Mutating a nanobody against a VapC family toxin

The target is a type II toxin-antitoxin system VapC family toxin from a Lentisphaerota bacterium.

Target sequence, possibly one domain of the protein: MKAAVGVDTCVVLRLLMGMPEDQATRATRFFSDCMRQGVAILVNDLIVAEVYHALLYYYDVPKAQALATLQAFLATPGVLCRGLAPAELAAYDGKGAGSVDRLIRADLLKQTDRLVSFDKDFCRLPGVRTL

Starting nanobody, numbered sequentially along the chain: QVQLVESGGGLVQAGGSLRLSCAASGSTDSIDRMGWYRQAPGKERELVAAIRILWGYAYYADSVKGRFTISRDNAKNTVYLQMNSLKPEDTAVYYCAARVYSSDPYYWGQGTQVTVSS

Modelled complex:
């Protein structure tokens, strides 16, 4: 089992945005120390969804920038996501149903081949039907 | 130790565009962020735009949002500032800056003059 340390949504936000400066400095130094030591930074799909939501709705980051920043983070050597977000977001071009909906769909499809929704954009995804 | 070389400044009519480039050399693998600052005569140097090198998050001064775009090419250790819809108020010396840690002094380029005529 390789060494890993779990980080929460706030730590990821400080890494990505570089603010506020004191917490961002501490987070960045922690990240750099982990990379030097071969310790993985561990996140999961819940953290990815929370970070995406915060970037869009709390920080008003444009959708394209939020997506690109998250894609870069998940592709960073030493960042490990236990879940579906790396594959789902790597394939996502930013159009149609959003990142969180895509993670929800991917997770539910592990248990069923049928999804229903009232949301038009979500229903355009494979396996999702209008209710 | 980081060295920064700017290019792309000049004279342009109001409403026009310029693209600034800043190439970094030296110990570039530790750079946390790069950006552009500007200083008009009689004013303090102010942030224009900056970008987190590893993850690409960009941020801007309010006065340039929507008009300027910062971008990076990590393979070339270069950042760019695309300046559109230029105004006479954008006239300044533009400095490339890089920082390894928040508490460290900035590394600065020599600056490039941007002059926007009305």
């Amino acid at each position: 089992m390789k060494a890993a340390v779990g980080v929460d949504t706030c730590v990821v936000l400080r890494l990505l945005m570089g603010m506020p400066e004191d917490q961002a400095t501490r987070a960045t130094r922690f990240f750099s120390d982990c990379m030097r030591q071969g310790v993985a930074i561990l996140v999961n799909d819940l953290i990815v969804a929370e970070v995406y939501h915060a970037l869009l709705y709390y920080y008003d980051v444009p959708k394209a920038q939020a997506l690109a920043t998250l894609q870069a983070f998940l592709a960073t050597p030493g960042v490990l996501c236990r879940g579906l977000a790396p594959a789902e977001l790597a394939a996502y071009d930013g159009k149609g149903a959003g990142s969180v909906d895509r993670l929800i769909r991917a997770d539910l499809l592990k248990q069923t081949d049928r999804l229903v929704s009232f949301d038009k954009d979500f229903c355009r995804l494979p396996g999702v039907r209008t209710l | 130790q980081v060295q920064l070389v700017e290019s792309g400044g000049g004279l342009v009519q109001a409403g026009g565009s310029l693209r600034l480039s800043c190439a970094a050399s030296g110990s570039t693998d530790s750079i946390d962020r790069m950006g552009w600052y500007r200083q008009a005569p009689g004013k303090e140097r102010e942030l224009v735009a900056a970008i987190r090198i590893l993850w690409g998050y960009a941020y801007y001064a309010d006065s340039v949002k929507g008009r300027f775009t910062i971008s990076r090419d990590n393979a070339k250790n270069t950042v760019y500032l695309q300046m559109n819809s230029l105004k006479p108020e954008d006239t300044a010396v533009y400095y490339c800056a890089a920082r390894v840690y928040s508490s460290d002094p900035y590394y600065w380029g020599q600056g490039t003059q941007v002059t926007v005529s009305s």

All structures and binding effects here are computed, and however reasonable they look, none has been measured.

1. With the starting nanobody as the reference, what do R52L and A58T in CDR2 do? Prediction: The pair is expected to reduce affinity. Binder R52 hydrogen-bonds to the target's L15 backbone and T28 and lies against M17 and G18, while the backbone of binder A58 bonds to target Q65. Leucine cannot make arginine's side-chain hydrogen bonds, which may matter, but the variant has no reliable pose in which to check.

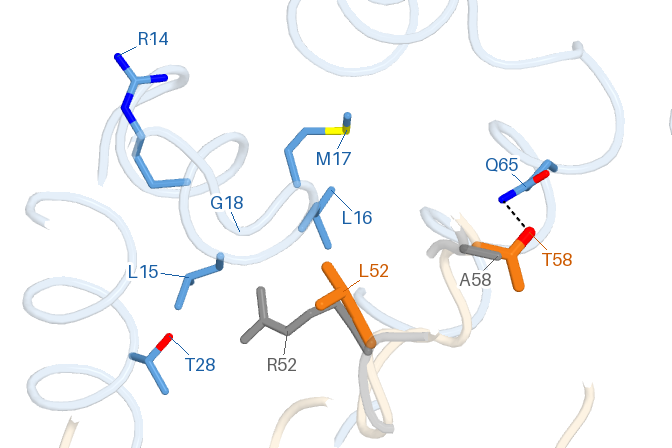
R52L and A58T near target L15, M17, G18, T28 and Q65, with old side chains gray, new ones orange and target residues blue. The close-ups each come from a single predicted structure, whose polar contacts are dashed; the text follows the consensus of the predictions, so the two can differ.

2. What happens when G56A and Y57L in CDR2 are combined with R99S in CDR3? Prediction: Predicted affinity decreases. In the reference, binder G56 grazes target Q65 and T69, Y57 rests on target M17, V61 and Q65, and R99 forms a salt bridge with target E21. The variant cannot be placed with confidence. Losing either the aromatic ring or the positive charge could account for this.

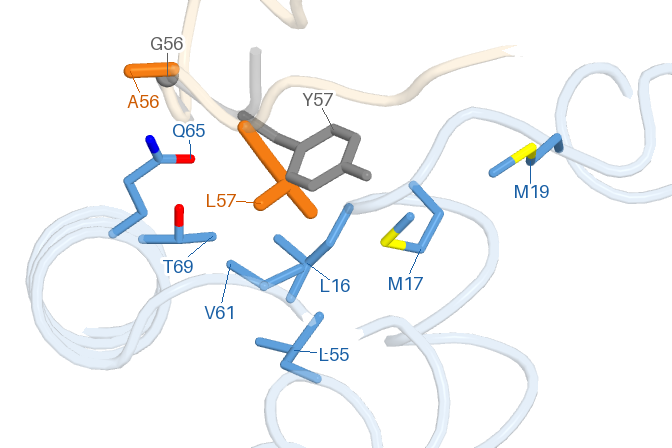
Y57L and G56A beside target M17, V61, Q65 and T69.

3. How does a variant with R33H in CDR1 and R52N and A58P in CDR2 fare? Prediction: It is far inferior by the score and lacks a dependable pose. Binder R33 only brushes target G18, so the CDR2 mutations are the more obvious suspects. Asparagine may be too short to bridge target L15 and T28 as R52 does, and proline at 58 restricts a backbone that bonds to target Q65.

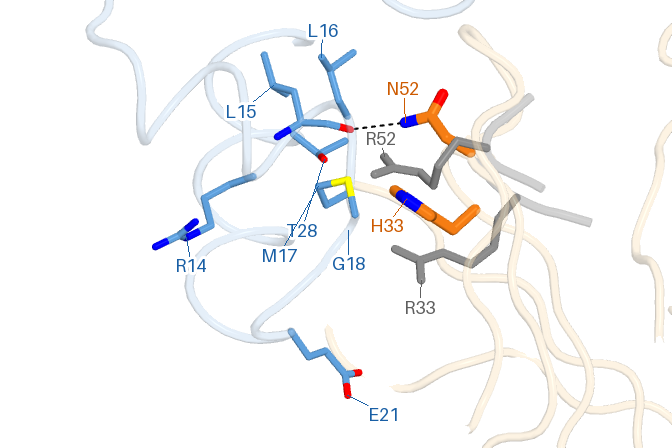
R52N and R33H with target L15, G18, E21 and T28.

4. What is the effect of R52W in CDR2 together with S102E in CDR3? Prediction: The combination is predicted to be strongly deleterious. A rigid, bulky ring replaces the flexible arginine that reaches target L15 and T28. Binder S102 lightly touches target E21 and T25, so glutamate there could meet a like charge. With no trustworthy pose, both crowding and repulsion remain inferences.

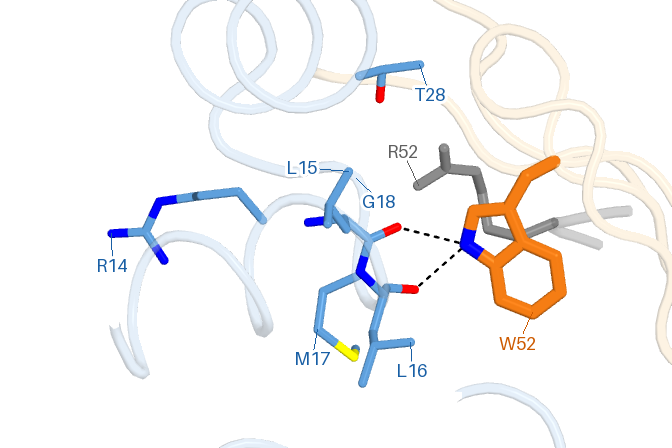
R52W among target L15, M17, G18 and T28.

5. How do the CDR2 mutations R52D and Y57I compare with the reference? Prediction: Predicted affinity decreases sharply, and no clear binding mode emerges. Aspartate puts a negative charge near the target's L15 backbone carbonyl, which needs a hydrogen-bond donor. Isoleucine is hydrophobic, but probably covers target M17 and V61 less well than the broad ring of binder Y57.

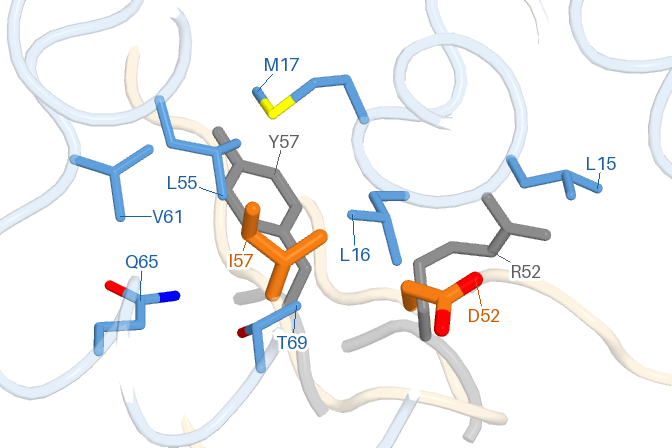
Y57I and R52D near target L15, M17, V61 and Q65.

6. What follows from pairing L54F in CDR2 with S102R in CDR3? Prediction: These mutations are expected to reduce affinity greatly. Binder L54 sits against target F31, and S102 skims target E21 and T25. Phenylalanine might in principle stack on F31 and arginine might pair with E21, yet the model finds no convincing pose. The larger side chains may simply not fit.

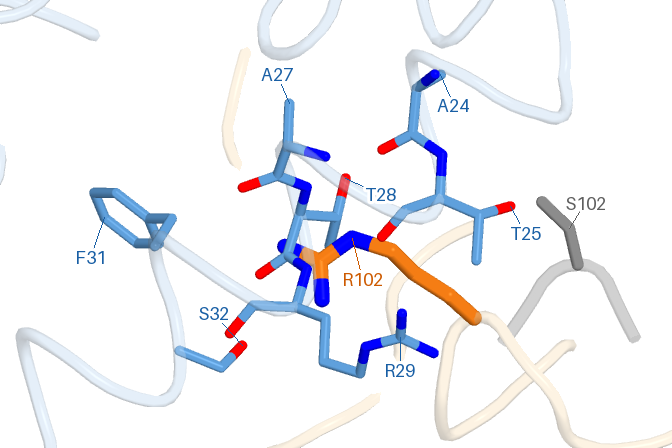
S102R overlaid on the reference pose, near target T25, T28 and R29.

7. Suppose CDR2 takes L54W and Y57M: what is the result? Prediction: The variant is inferior by the score. It enlarges the binder side chain facing target F31 and swaps the ring lying on target M17 and V61 for a flexible chain. Its placement is uncertain, but the result suggests that hydrophobic character is not enough and that shape also counts.

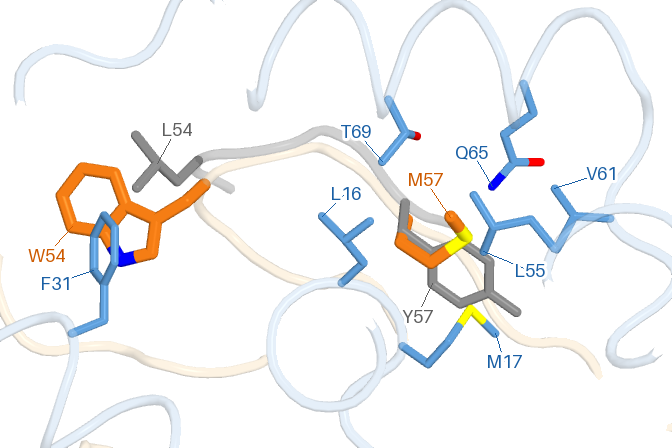
Y57M and L54W with target M17, F31, V61 and Q65.

8. What do R52S and Y57W in CDR2 do alongside S102R in CDR3? Prediction: A large decrease in affinity is predicted, with no well-defined pose. Serine is too short to reproduce binder R52's links to target L15 and T28. Tryptophan keeps position 57 aromatic but changes its outline against target M17, and arginine again adds bulk at 102, near target T25. Their effects cannot be separated.

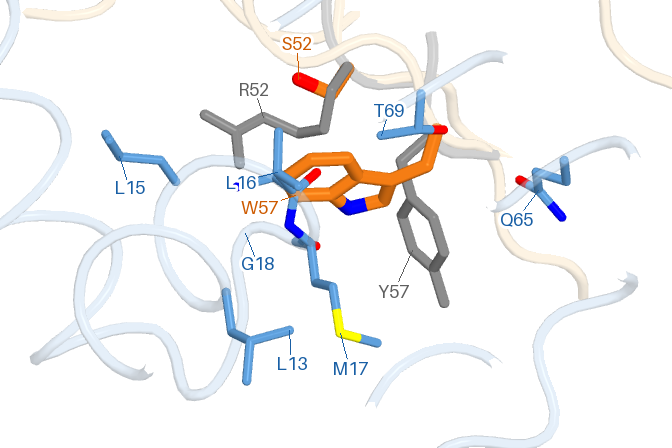
Y57W and R52S overlaid on the reference pose, near target L15, M17 and Q65.

9. How does the nanobody respond to R52I in CDR2 and R99F in CDR3? Prediction: The pair is predicted to be deleterious. Both binder arginines become nonpolar, so their side chains can supply neither the hydrogen bonds to target L15 and T28 nor the salt bridge to target E21. Leaving these polar groups without partners may explain why the variant has no reliable placement.

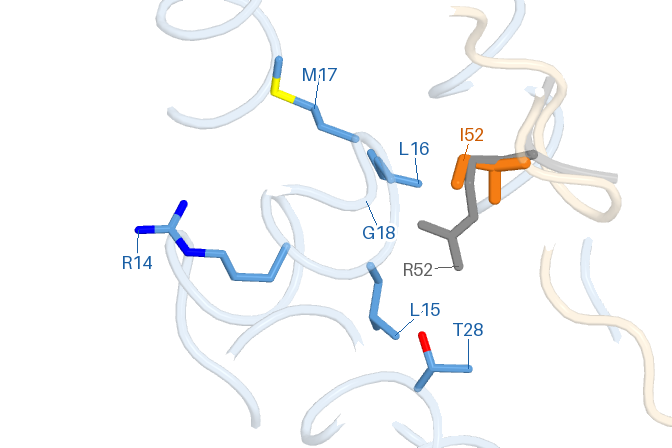
R52I beside target L15, M17, G18 and T28.

10. What comes of the neighboring CDR2 mutations G56A and Y57P? Prediction: The variant is far inferior by the score, and its pose is unresolved. Binder G56 has little contact with target Q65 and T69, but glycine allows backbone angles that alanine disfavors. Proline adds further constraint and removes the ring that covers target M17 and V61. A distorted loop is a plausible cause.

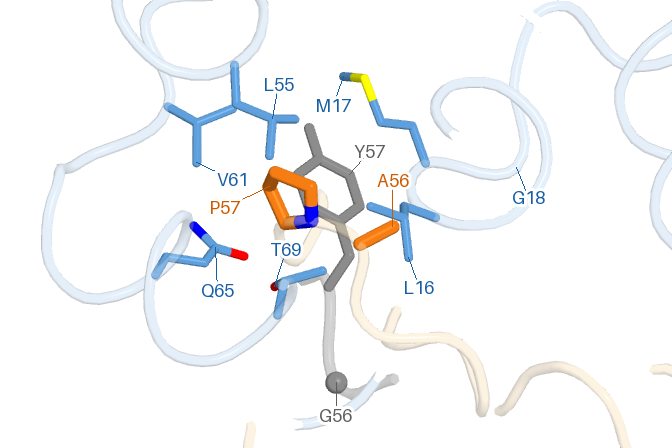
Y57P and G56A overlaid on the reference pose, near target M17, V61, Q65 and T69.

11. Where does D32T in CDR1, combined with L54F in CDR2, leave the design? Prediction: Predicted affinity decreases steeply, and no credible pose remains. Binder D32 makes only glancing contact with target T28, so little direct interaction is at stake there. As in variants 6 and 7, an aromatic replaces the leucine facing target F31, hinting at limited room, although that mutation is never tested alone.

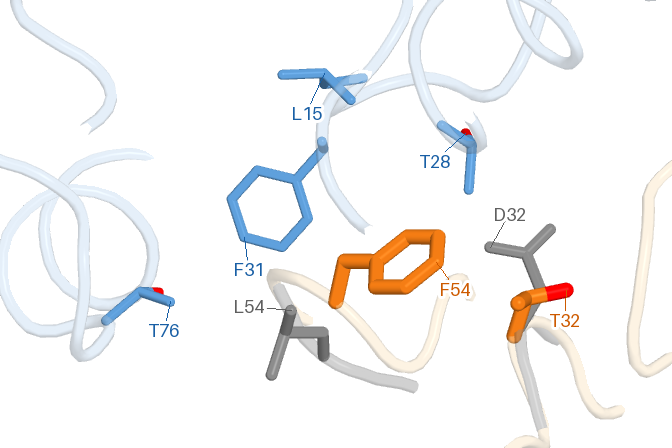
L54F and D32T overlaid on the reference pose, near target T28 and F31.

12. What is the outcome of W55H and Y57L, both in CDR2? Prediction: They are expected to reduce affinity substantially. Binder W55 nestles among target L15, L16, F31 and F73 and hydrogen-bonds to target T76. Histidine can hydrogen-bond but offers much less nonpolar surface, while leucine at 57 gives up the ring over target M17 and V61. Shrinking both aromatics may be why no firm pose is found.

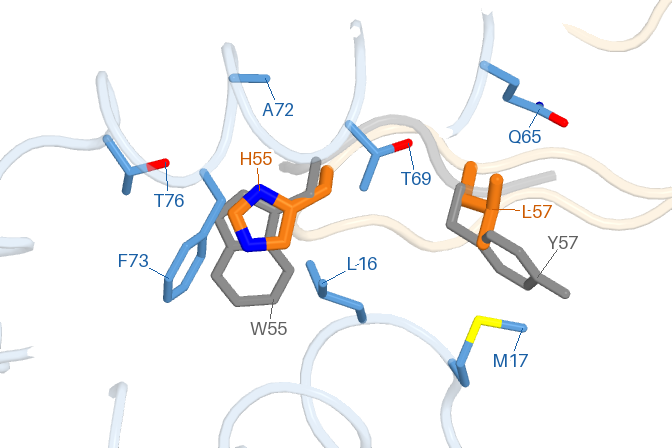
Y57L and W55H with target L16, M17, Q65, F73 and T76.

13. How does a variant carrying D32T in CDR1, W55Y in CDR2 and S102T in CDR3 perform? Prediction: It is predicted to be highly deleterious, with no dependable placement. Binder D32 and S102 only skim the target, near T28 and near E21 and T25 respectively, which makes W55Y the likeliest cause. Tyrosine's smaller ring and differently placed donor may be unable both to cover target F31 and F73 and to bond to T76.

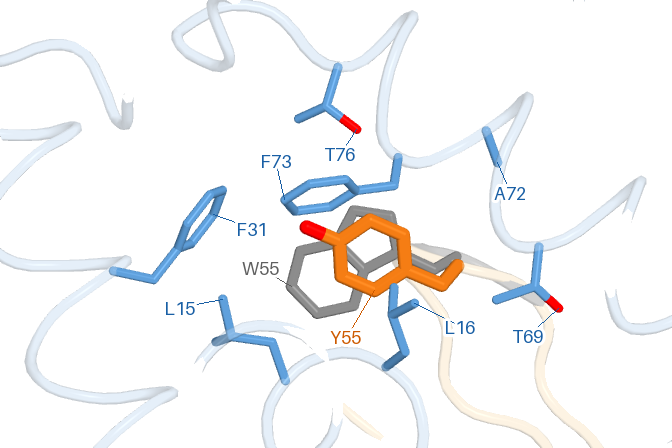
W55Y overlaid on the reference pose, among target L15, L16, F31, F73 and T76.

14. What do A58L in CDR2 and Y106P in CDR3 bring? Prediction: The pair is expected to enhance affinity. Binder L58 keeps the backbone hydrogen bond to target Q65, and position 106 has no persistent target contact before or after. The gains lie elsewhere: binder R33 forms a salt bridge with target E21, framework Y37 hydrogen-bonds to the same glutamate, and binder L47 meets target M19. Meanwhile, binder R52 stops packing against target G18. The nanobody seems to settle differently, though the contacts do not show which mutation is responsible. This variant becomes the reference, carrying both mutations forward.

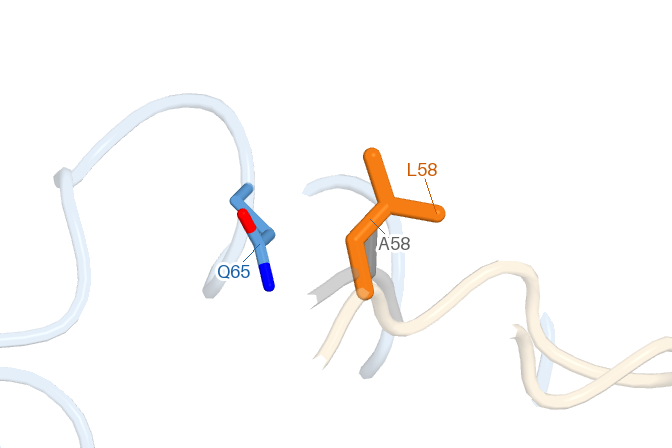
A58L next to target Q65.

15. Starting from this reference, what do D32S in CDR1 and L58T in CDR2 do? Prediction: Predicted affinity decreases. Binder S32 grazes target T28 much as aspartate does, and binder T58 keeps the backbone bond to target Q65 while adding a side-chain one. Binder R52 regains contact with target G18 and binder Y101 meets target F31, but the bond from binder Y37 to target E21 disappears. That loss may outweigh the gains, so added hydrogen bonding in one place need not help overall. The reference keeps D32 and L58.

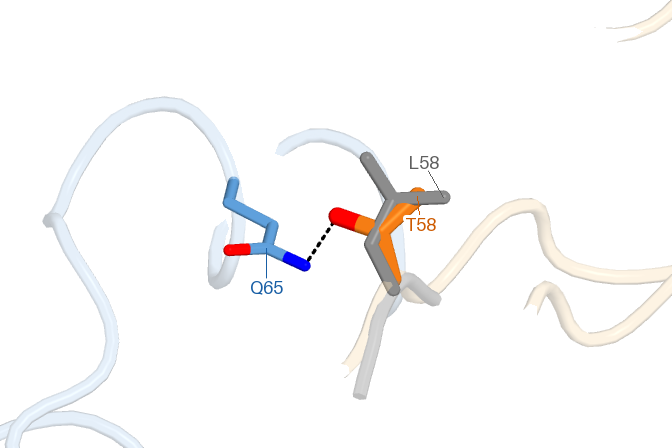
L58T next to target Q65.

16. What is the effect of D32Y in CDR1 with S102G in CDR3? Prediction: The variant is superior by the score. Where aspartate only brushes target T28, binder Y32 packs against it. Glycine at 102 gives up serine's faint touch on target R29 and makes no lasting contact. The tyrosine ring plausibly fills space that smaller residues leave open, although glycine could also help by freeing the loop. Both mutations join the reference.

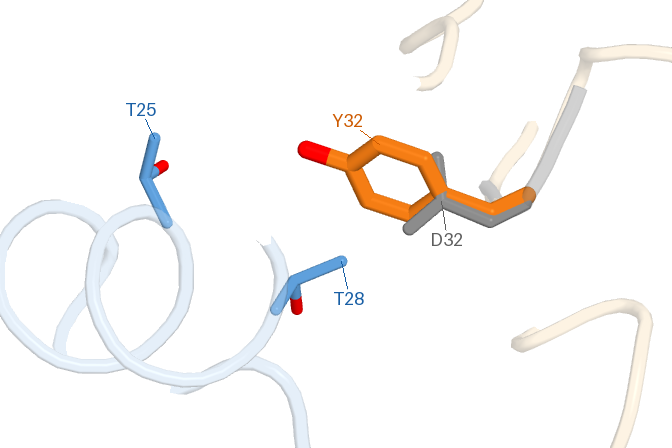
D32Y near target T25 and T28.

17. How do R33N in CDR1, W55L in CDR2 and R99Y in CDR3 act together? Prediction: They are expected to reduce affinity severely, and the pose becomes unreliable. In the reference, binder R33 and R99 both form salt bridges with target E21, and R33 also touches target G18 and bonds to its backbone. Neither replacement is charged. Leucine at 55 cannot hydrogen-bond to target T76 and has less surface for target L15, L16, F31, A72 and F73. The polar and hydrophobic anchors are probably weakened at once.

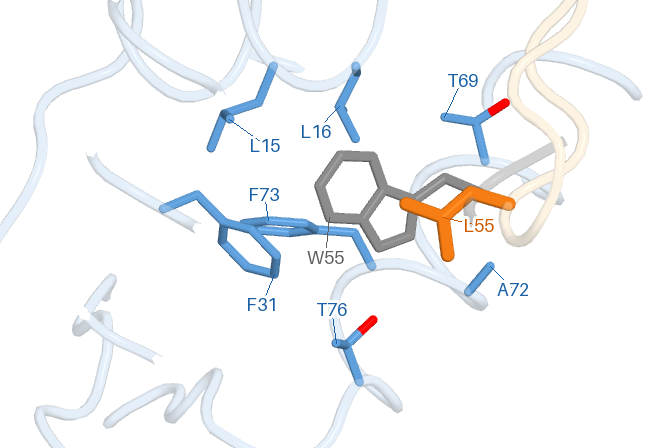
W55L overlaid on the reference pose, among target L15, L16, F31, A72, F73 and T76.

18. What happens with T28V in the binder's CDR1, R52T in CDR2 and Y101W in CDR3? Prediction: Predicted affinity increases. Binder position 28 has no persistent target contact with either residue. Binder T52 trades arginine's hydrogen bonds to target L15 and T28 for one to the target's L16 backbone, and rests on M17. Binder W101 lies on target T28 and F31, where tyrosine lies on T28 and S32. Binder Y32 now packs against target L15 and bonds to the R14 and L15 backbone, while binder L54 leaves target F31 and binder Y37 stops packing against target E21. Y32 appears to take over part of arginine's role, which could explain why replacing R52 is tolerated here but not in the variants that still have D32. No single mutation can be credited, and all three are kept.

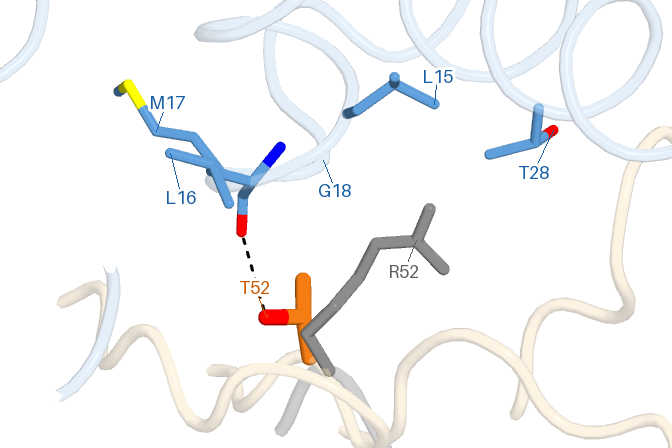
R52T among target L15, L16, M17, G18 and T28.

Variant 18 is the best design overall, carrying T28V, D32Y, R52T, A58L, Y101W, S102G and Y106P. It is far superior to the starting nanobody by the score, and its predicted interface is moderately confident.

Final sequence: QVQLVESGGGLVQAGGSLRLSCAASGSVDSIYRMGWYRQAPGKERELVAAITILWGYLYYADSVKGRFTISRDNAKNTVYLQMNSLKPEDTAVYYCAARVWGSDPPYWGQGTQVTVSS

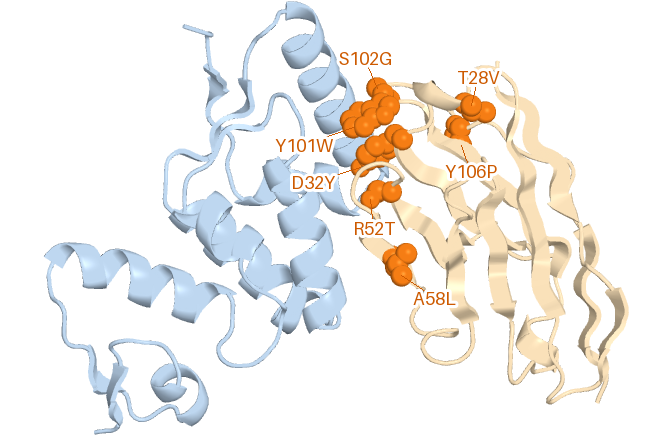
The whole final complex, with the target pale blue, the binder pale orange and side chains that differ from the start as orange spheres.

For this target, the predictions favor aromatic side chains on its hydrophobic helical surface. Binder W55 covers target L15, L16, F31, A72 and F73 while bonding to T76. Binder Y57 covers target L16, M17, L55 and V61, and W101 covers target T28 and F31. Around target E21, they favor positive charge from binder R33 and R99, supported by a hydrogen bond from Y37.

The target's backbone from R14 to G18 suits hydrogen-bonding side chains. Binder Y32 reaches R14, L15 and G18, and beside it a small threonine at 52 reaches L16. At the edges, the favored design has leucine at 58 against target Q65 and glycine at 102, whose backbone bonds to target T28 and R29 in the final model.

The predictions argue against replacing binder W55, Y57 or R99, enlarging L54, putting bulky or charged residues at 102, introducing proline at 57 or 58, and removing R52 without other partners for the target's backbone. Because every variant combines mutations, these preferences are inferences from patterns and not isolated effects.